Biochemist: The target is 6-carboxy-5,6,7,8-tetrahydropterin synthase from Chitinophagaceae: MILLTKIFRFEASHAIHEYPGLCKNIHGHSYKLLVSVTNIHPSEMDKKFGFVMDFKALKTLVNIHILDYFDHQLIVSKKYLKEHQNLNGLENIIVWDLEPSAENMILFIQKKLETVLPSNIKLVKLKLFETADSFIELNYD

The starting design is a 65-residue minibinder: DNRRIIIFERDANGREHEADLSEDEFLRLVEAANDGESIAEVLRSFSGKLSAAVFTFLLRFFSRR

Predicted complex (target, then binder):
């Protein structure tokens, strides 16, 4: 099976409501996201040349639907915002029902990508680094 | 499709912590964390599957870190 993997980076800040420790404060991460896809219905020409998907097309989809959403944004929960109402009206804020944890972020990214990827393209691996030393990886197989 | 979730962290002492979860295990833990349920109780429902080291790591990771 041939995979196409692209690496993306974005900067975002978040806070986890009522977290015991430093994560209850607003803090930023340099996220690294690896997106791996395969072609599940390759034509004979695709098989001959090992073609999965156009790199520019994958780049465009992830930039539009993931990076433009998160990059340079502050993500907080509605619970957090209720206790920090000085943040109301901030233009670069995303307000979630759930806490913006790495696990909730990777599930959001998965759902969004599964919606926007072409039907012949399967998401095979999604790997999200919150720091250089920590990641969550979703993969098939 | 059998989806696996890998959670990885290297601590300040350079020690690596890793958990390999089924999709159902991962989603159950995410749900528990989101709803404020006891992570320890959820992990005990997995008790035949987890080492003490993995249990401790997952408890710390999901307890509203």
């Amino acid at each position: 099976m041939i995979l196409l993997t692209k690496i993306f980076r974005f900067e975002a800040s978040h806070a986890i409501h009522e977290y015991p420790g430093l994560c209850k404060n607003i803090h930023g991460h340099s996220y690294k996201l690896l997106v791996s896809v395969t072609n599940i219905h390759p034509s004979e020409m695709d098989k001959k040349f090992g073609f999965v998907m156009d790199f520019k097309a994958l780049k465009t989809l992830v930039n539009i639907h993931i990076l433009d959403y998160f990059d340079h944004q502050l993500i907080v929960s509605k619970k957090y915002l209720k206790e920090h109402q000085n943040l109301n009206g901030l233009e670069n804020i995303i307000v979630w029902d759930l806490e913006p944890s790495a696990e909730n972020m990777i599930l959001f990214i998965q759902k969004k990508l599964e919606t926007v990827l072409p039907s012949n393209i399967k998401l095979v691996k999604l790997k999200l680094f919150e720091t250089a030393d920590s990641f969550i990886e979703l993969n098939y197989d | 499709d059998n989806r696996r979730i890998i959670i990885f962290e290297r601590d300040a002492n350079g020690r690596e912590h890793e958990a390999d979860l089924s999709e159902d295990e991962f989603l159950r833990l995410v749900e528990a964390a989101n709803d404020g349920e006891s992570i320890a109780e959820v992990l005990r429902s997995f008790s035949g599957k987890l080492s003490a080291a993995v249990f401790t790591f997952l408890l710390r990771f999901f307890s509203r870190r």

Where do they meet?

Structural biologist: The binder's first strand runs alongside a target strand, with binder R4, I6, F8 and R10 making backbone hydrogen bonds to target N139, E137, F135 and D133, respectively. The binder's first helix lays F26, L27 and V30 against a target helix bearing E103 and L107, while its third helix reaches target I136, E103 and Y19. All the structures and binding outcomes here come from computation, not from measurement. Each variant is compared with the incumbent, the best design so far, beginning with this one.

Biochemist: Binder L27, in the first helix, rests against target L107. What does L27A do?

Structural biologist: Predicted binding is weaker, and the variant has no reliable placement on the target. Alanine is probably too short to preserve the hydrophobic contact between the two leucines. L27 stays.

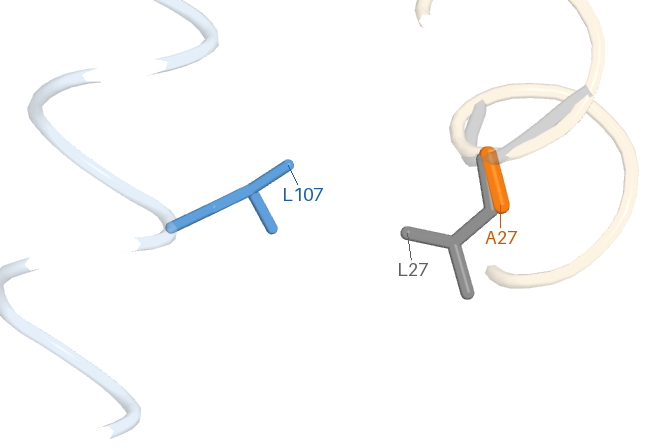
L27A beside target L107, with the old side chain in gray, the new one in orange and target residues in blue. Here and below, any dashes link polar atoms that lie close in one sampled model; the text goes by what most predictions agree on, which may be fewer bonds.

Biochemist: In the third helix, binder F61 touches target I136. How does F61K fare?

Structural biologist: The modelled interaction gets weaker, so F61 is kept. The complex is too uncertain to assign contacts to the lysine, but a flexible, charged side chain is presumably a poor substitute for an aromatic ring against isoleucine.

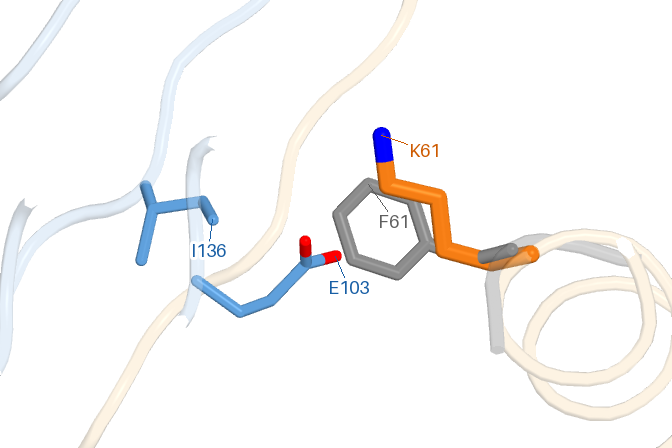
F61K with target E103 and I136.

Biochemist: Its neighbour F62 lies against target E103. What about F62Y?

Structural biologist: That gives weaker predicted binding, with no dependable bound arrangement, so F62 remains. Tyrosine adds only a hydroxyl, so there may be little room at the ring's tip, or no suitable hydrogen-bond partner there.

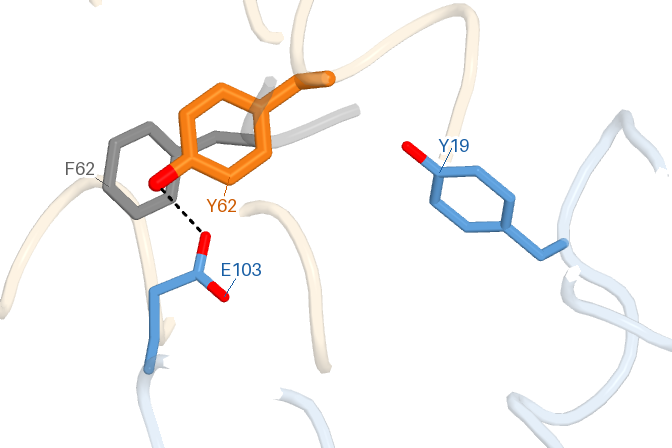
F62Y with target Y19 and E103.

Biochemist: On the binder's first strand, I5 only grazes target I136 and E137. What happens with I5L?

Structural biologist: Predicted binding is weaker, the binder's position becomes uncertain, and the mutation is dropped. Such marginal contacts don't explain the loss. One possibility is that isoleucine, branched at its beta carbon, supports the strand conformation better than leucine does.

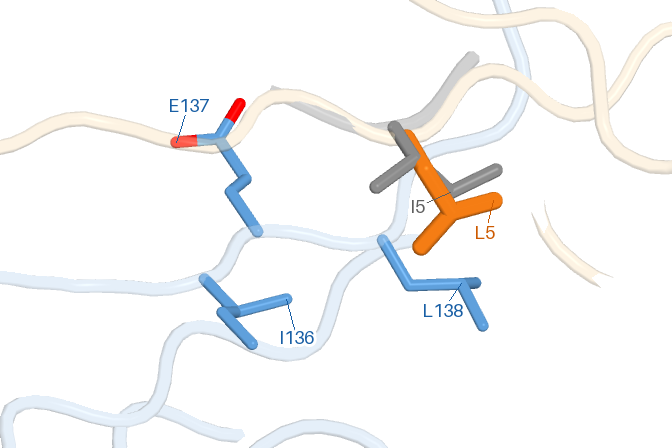
I5L with target I136, E137 and L138.

Biochemist: Back at binder F62, whose ring meets target E103, what does F62R give?

Structural biologist: A far weaker modelled interaction, which leaves the incumbent unchanged. Arginine could in principle pair with glutamate, but no trustworthy complex emerges to support that. I infer that the ring's packing matters more here than an opposite charge.

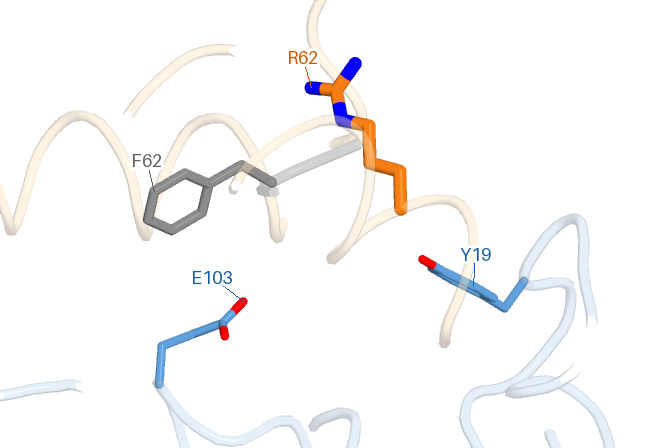
F62R, with the variant laid onto the earlier design's pose, beside target Y19 and E103.

Biochemist: Binder N34, in the first helix, touches target L98 and hydrogen-bonds to target N104. How does N34E compare?

Structural biologist: Predicted binding is about the same, so the incumbent keeps N34. Glutamate retains the L98 contact and trades the N104 bond for one to the backbone of target E99, which it also lies against. Binder R3 gains contact with target N139 too. Repulsion between the two nearby glutamates may offset any benefit.

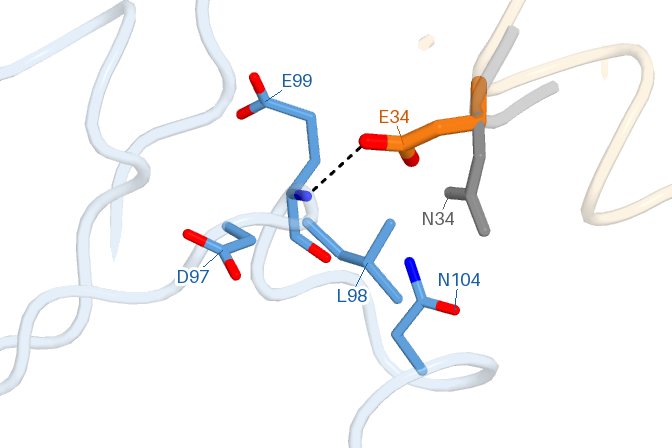
N34E with target D97, L98, E99 and N104.

Biochemist: And F62S, which puts serine in place of the binder's ring against target E103?

Structural biologist: The modelled interaction gets weaker, so F62 stays, and serine's contacts can't be assigned with confidence. Since tyrosine, arginine and serine all lose ground despite their different sizes, this position seems to prefer a bulky, wholly nonpolar side chain.

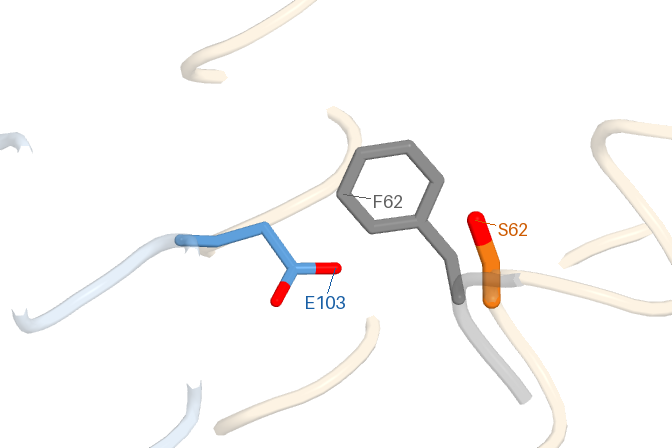
F62S with target E103.

Biochemist: What about N34I, where the binder's asparagine meets target L98 and N104?

Structural biologist: Predicted binding is far weaker, without a credible bound structure, and N34 is retained. Isoleucine might seem a match for L98, but its side chain cannot hydrogen-bond. Asparagine and glutamate both find a partner here, which suggests that this position needs polar character.

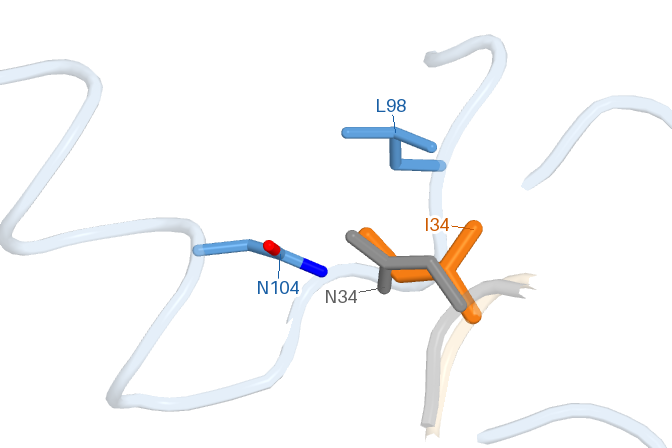
N34I, with the variant laid onto the earlier design's pose, beside target L98 and N104.

Biochemist: Binder I6, on the first strand, pairs with target E137 through their backbones. What does I6T do?

Structural biologist: The modelled interaction gets stronger, and this variant becomes the incumbent. Threonine makes the same backbone hydrogen bond, so the contacts don't account for the gain. Perhaps it keeps the beta branching that suits a strand while offering a more polar surface near E137.

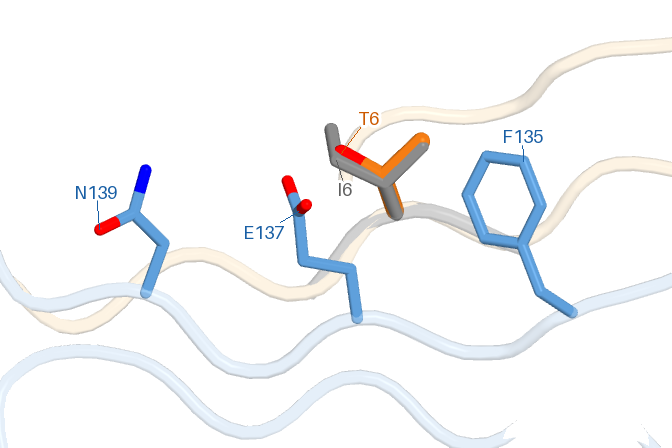
I6T with target F135, E137 and N139.

Biochemist: With T6 carried forward, consider V30I. That valine in the binder's first helix sits against target E103 and L107.

Structural biologist: Predicted binding becomes far weaker, and the binder can no longer be placed reliably. Isoleucine is just one methylene larger, so valine probably fills a tight space where extra bulk pushes the helices apart. V30 stays.

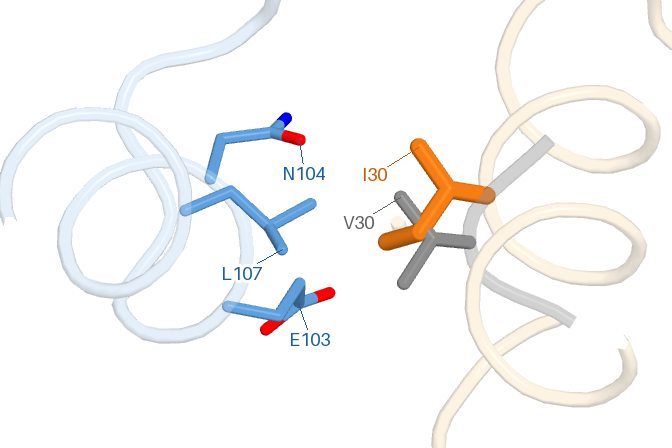
V30I with target E103, N104 and L107.

Biochemist: E23, in the same binder helix, has no consistent contact with the target. What comes of E23F?

Structural biologist: Far stronger predicted binding, making I6T/E23F the incumbent. The phenylalanine settles against target L107 and L138, and binder I5 now packs closely against target I136. The ring likely helps by covering a hydrophobic patch that spans the target's helix and strand, a surface poorly suited to glutamate.

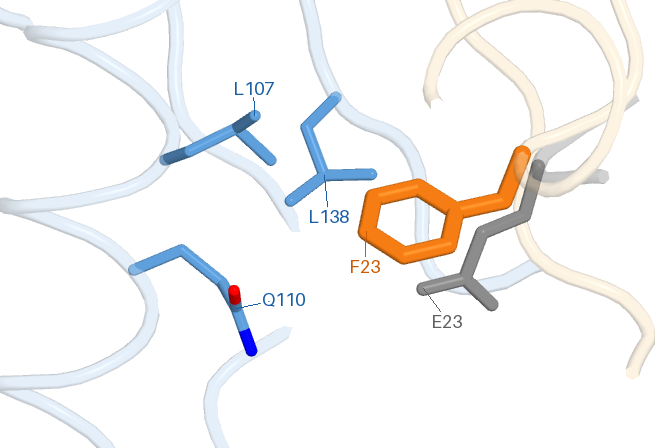
E23F with target L107, Q110 and L138.

Biochemist: Nearby, binder F26 contacts target E103 and L107 in this incumbent. How does F26Y do?

Structural biologist: The modelled interaction gets weaker, so F26 remains. Tyrosine keeps both contacts, reaches target I136 and hydrogen-bonds to the backbone of E103, but binder F62 loses its own contact with E103. Accommodating the hydroxyl may disturb neighbouring packing at a cost the new bond cannot repay.

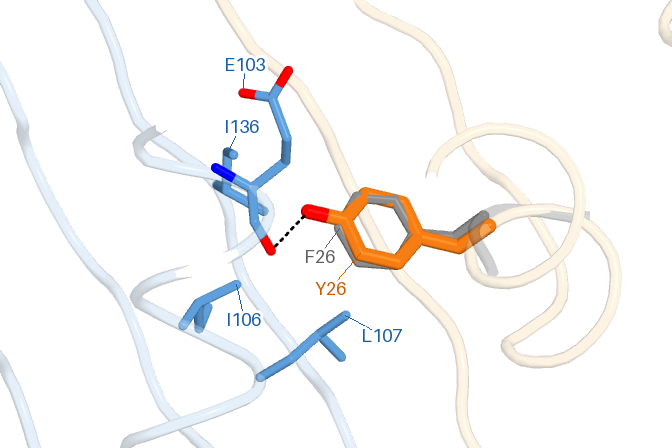
F26Y with target E103, I106, L107 and I136.

Biochemist: Binder I5 now nestles against target I136 and L138. What is the effect of I5V?

Structural biologist: Predicted binding is essentially unchanged, and the incumbent retains I5. Valine only brushes target I136, E137 and L138, so close packing here seems dispensable. That fits the idea that beta branching matters, although the leucine mutation sits in a different background.

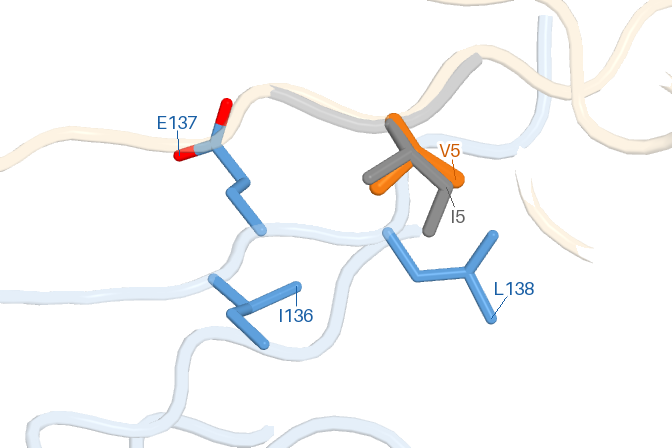
I5V with target I136, E137 and L138.

Biochemist: Binder F23, in the first helix, lies across target L107 and L138. What follows from F23I?

Structural biologist: The modelled interaction gets far weaker, so F23 is kept. Isoleucine makes no lasting contact with the target, while binder R3 loses its packing against target L138 and binder I5 its packing against target I136. Being hydrophobic is apparently not enough: the side chain probably needs the reach and breadth of a ring to span the two leucines.

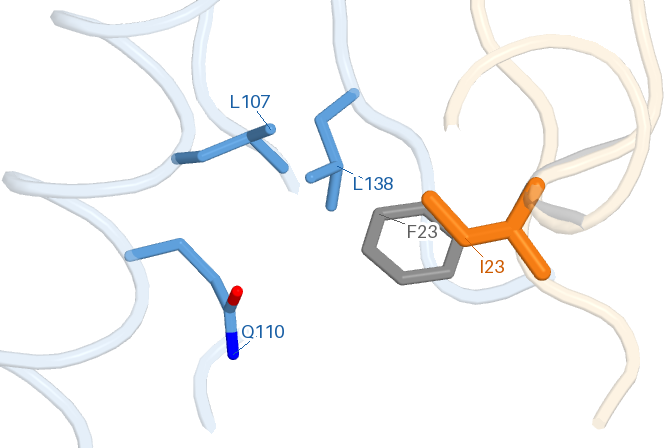
F23I with target L107, Q110 and L138.

Biochemist: In the binder's opening loop, N2 skims target N139 and D141. What about N2T?

Structural biologist: The modelled interaction holds about level, and the mutation isn't adopted. Threonine makes only glancing contact with target N139, Y140 and D141. Neither residue appears engaged enough to contribute much.

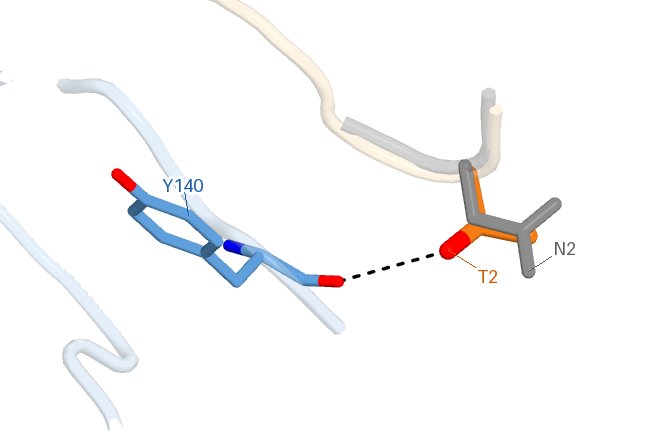
N2T with target Y140.

Biochemist: In that same loop, binder R3 lies along target L138 and Y140. What does R3S do?

Structural biologist: Predicted binding is far weaker, so R3 stays. Serine still touches Y140 but loses L138, and binder I5 no longer packs against target I136. Arginine's long side chain probably supplies packing that holds this end of the binder's strand in place.

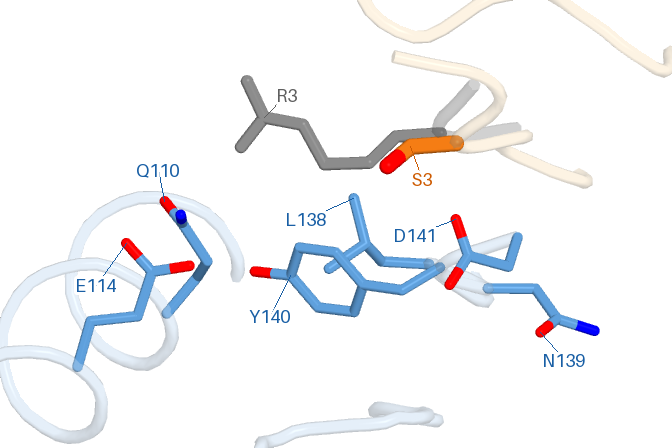
R3S with target Q110, E114, L138, N139, Y140 and D141.

Biochemist: Which design comes out best overall?

Structural biologist: I6T/E23F, whose predicted binding is far stronger than the starting design's and whose interface is modelled with confidence. Its sequence is: DNRRITIFERDANGREHEADLSFDEFLRLVEAANDGESIAEVLRSFSGKLSAAVFTFLLRFFSRR

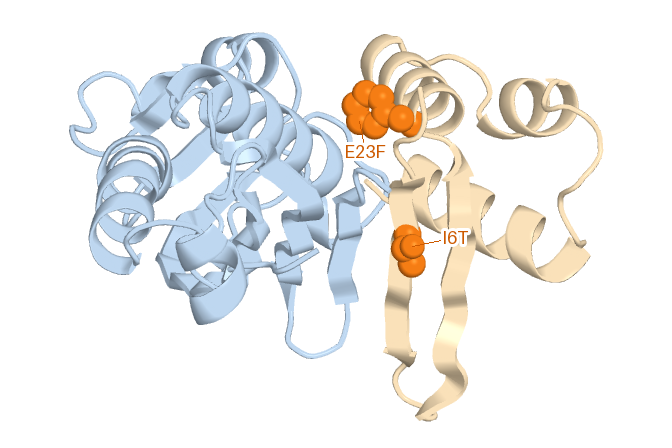
The whole final complex, with the target in pale blue, the binder in pale orange and the side chains changed by I6T/E23F as orange spheres.

Biochemist: So what does this target want from a binder?

Structural biologist: The predictions favor a strand that pairs with the target's backbone from D133 to N139, through binder positions 4, 6, 8 and 10, with binder R10 adding a salt bridge to D133. They prefer a beta-branched residue at binder position 5, threonine over isoleucine at 6, and a long side chain such as arginine at 3 to lie along target L138 and Y140.

Beside that strand, they favor closely fitted nonpolar packing. Binder F23 bridges target L107 and L138, binder F26, L27 and V30 gather around target L107, and binder F61 and F62 meet target I136 and E103, respectively. Binder position 34 does best with a side chain that can hydrogen-bond.

The modelled results argue against shortening the binder's side chains at 3, 23, 27 or 62, enlarging V30, adding a hydroxyl to F26 or F62, putting a positive charge at 61 or 62, or making 34 nonpolar.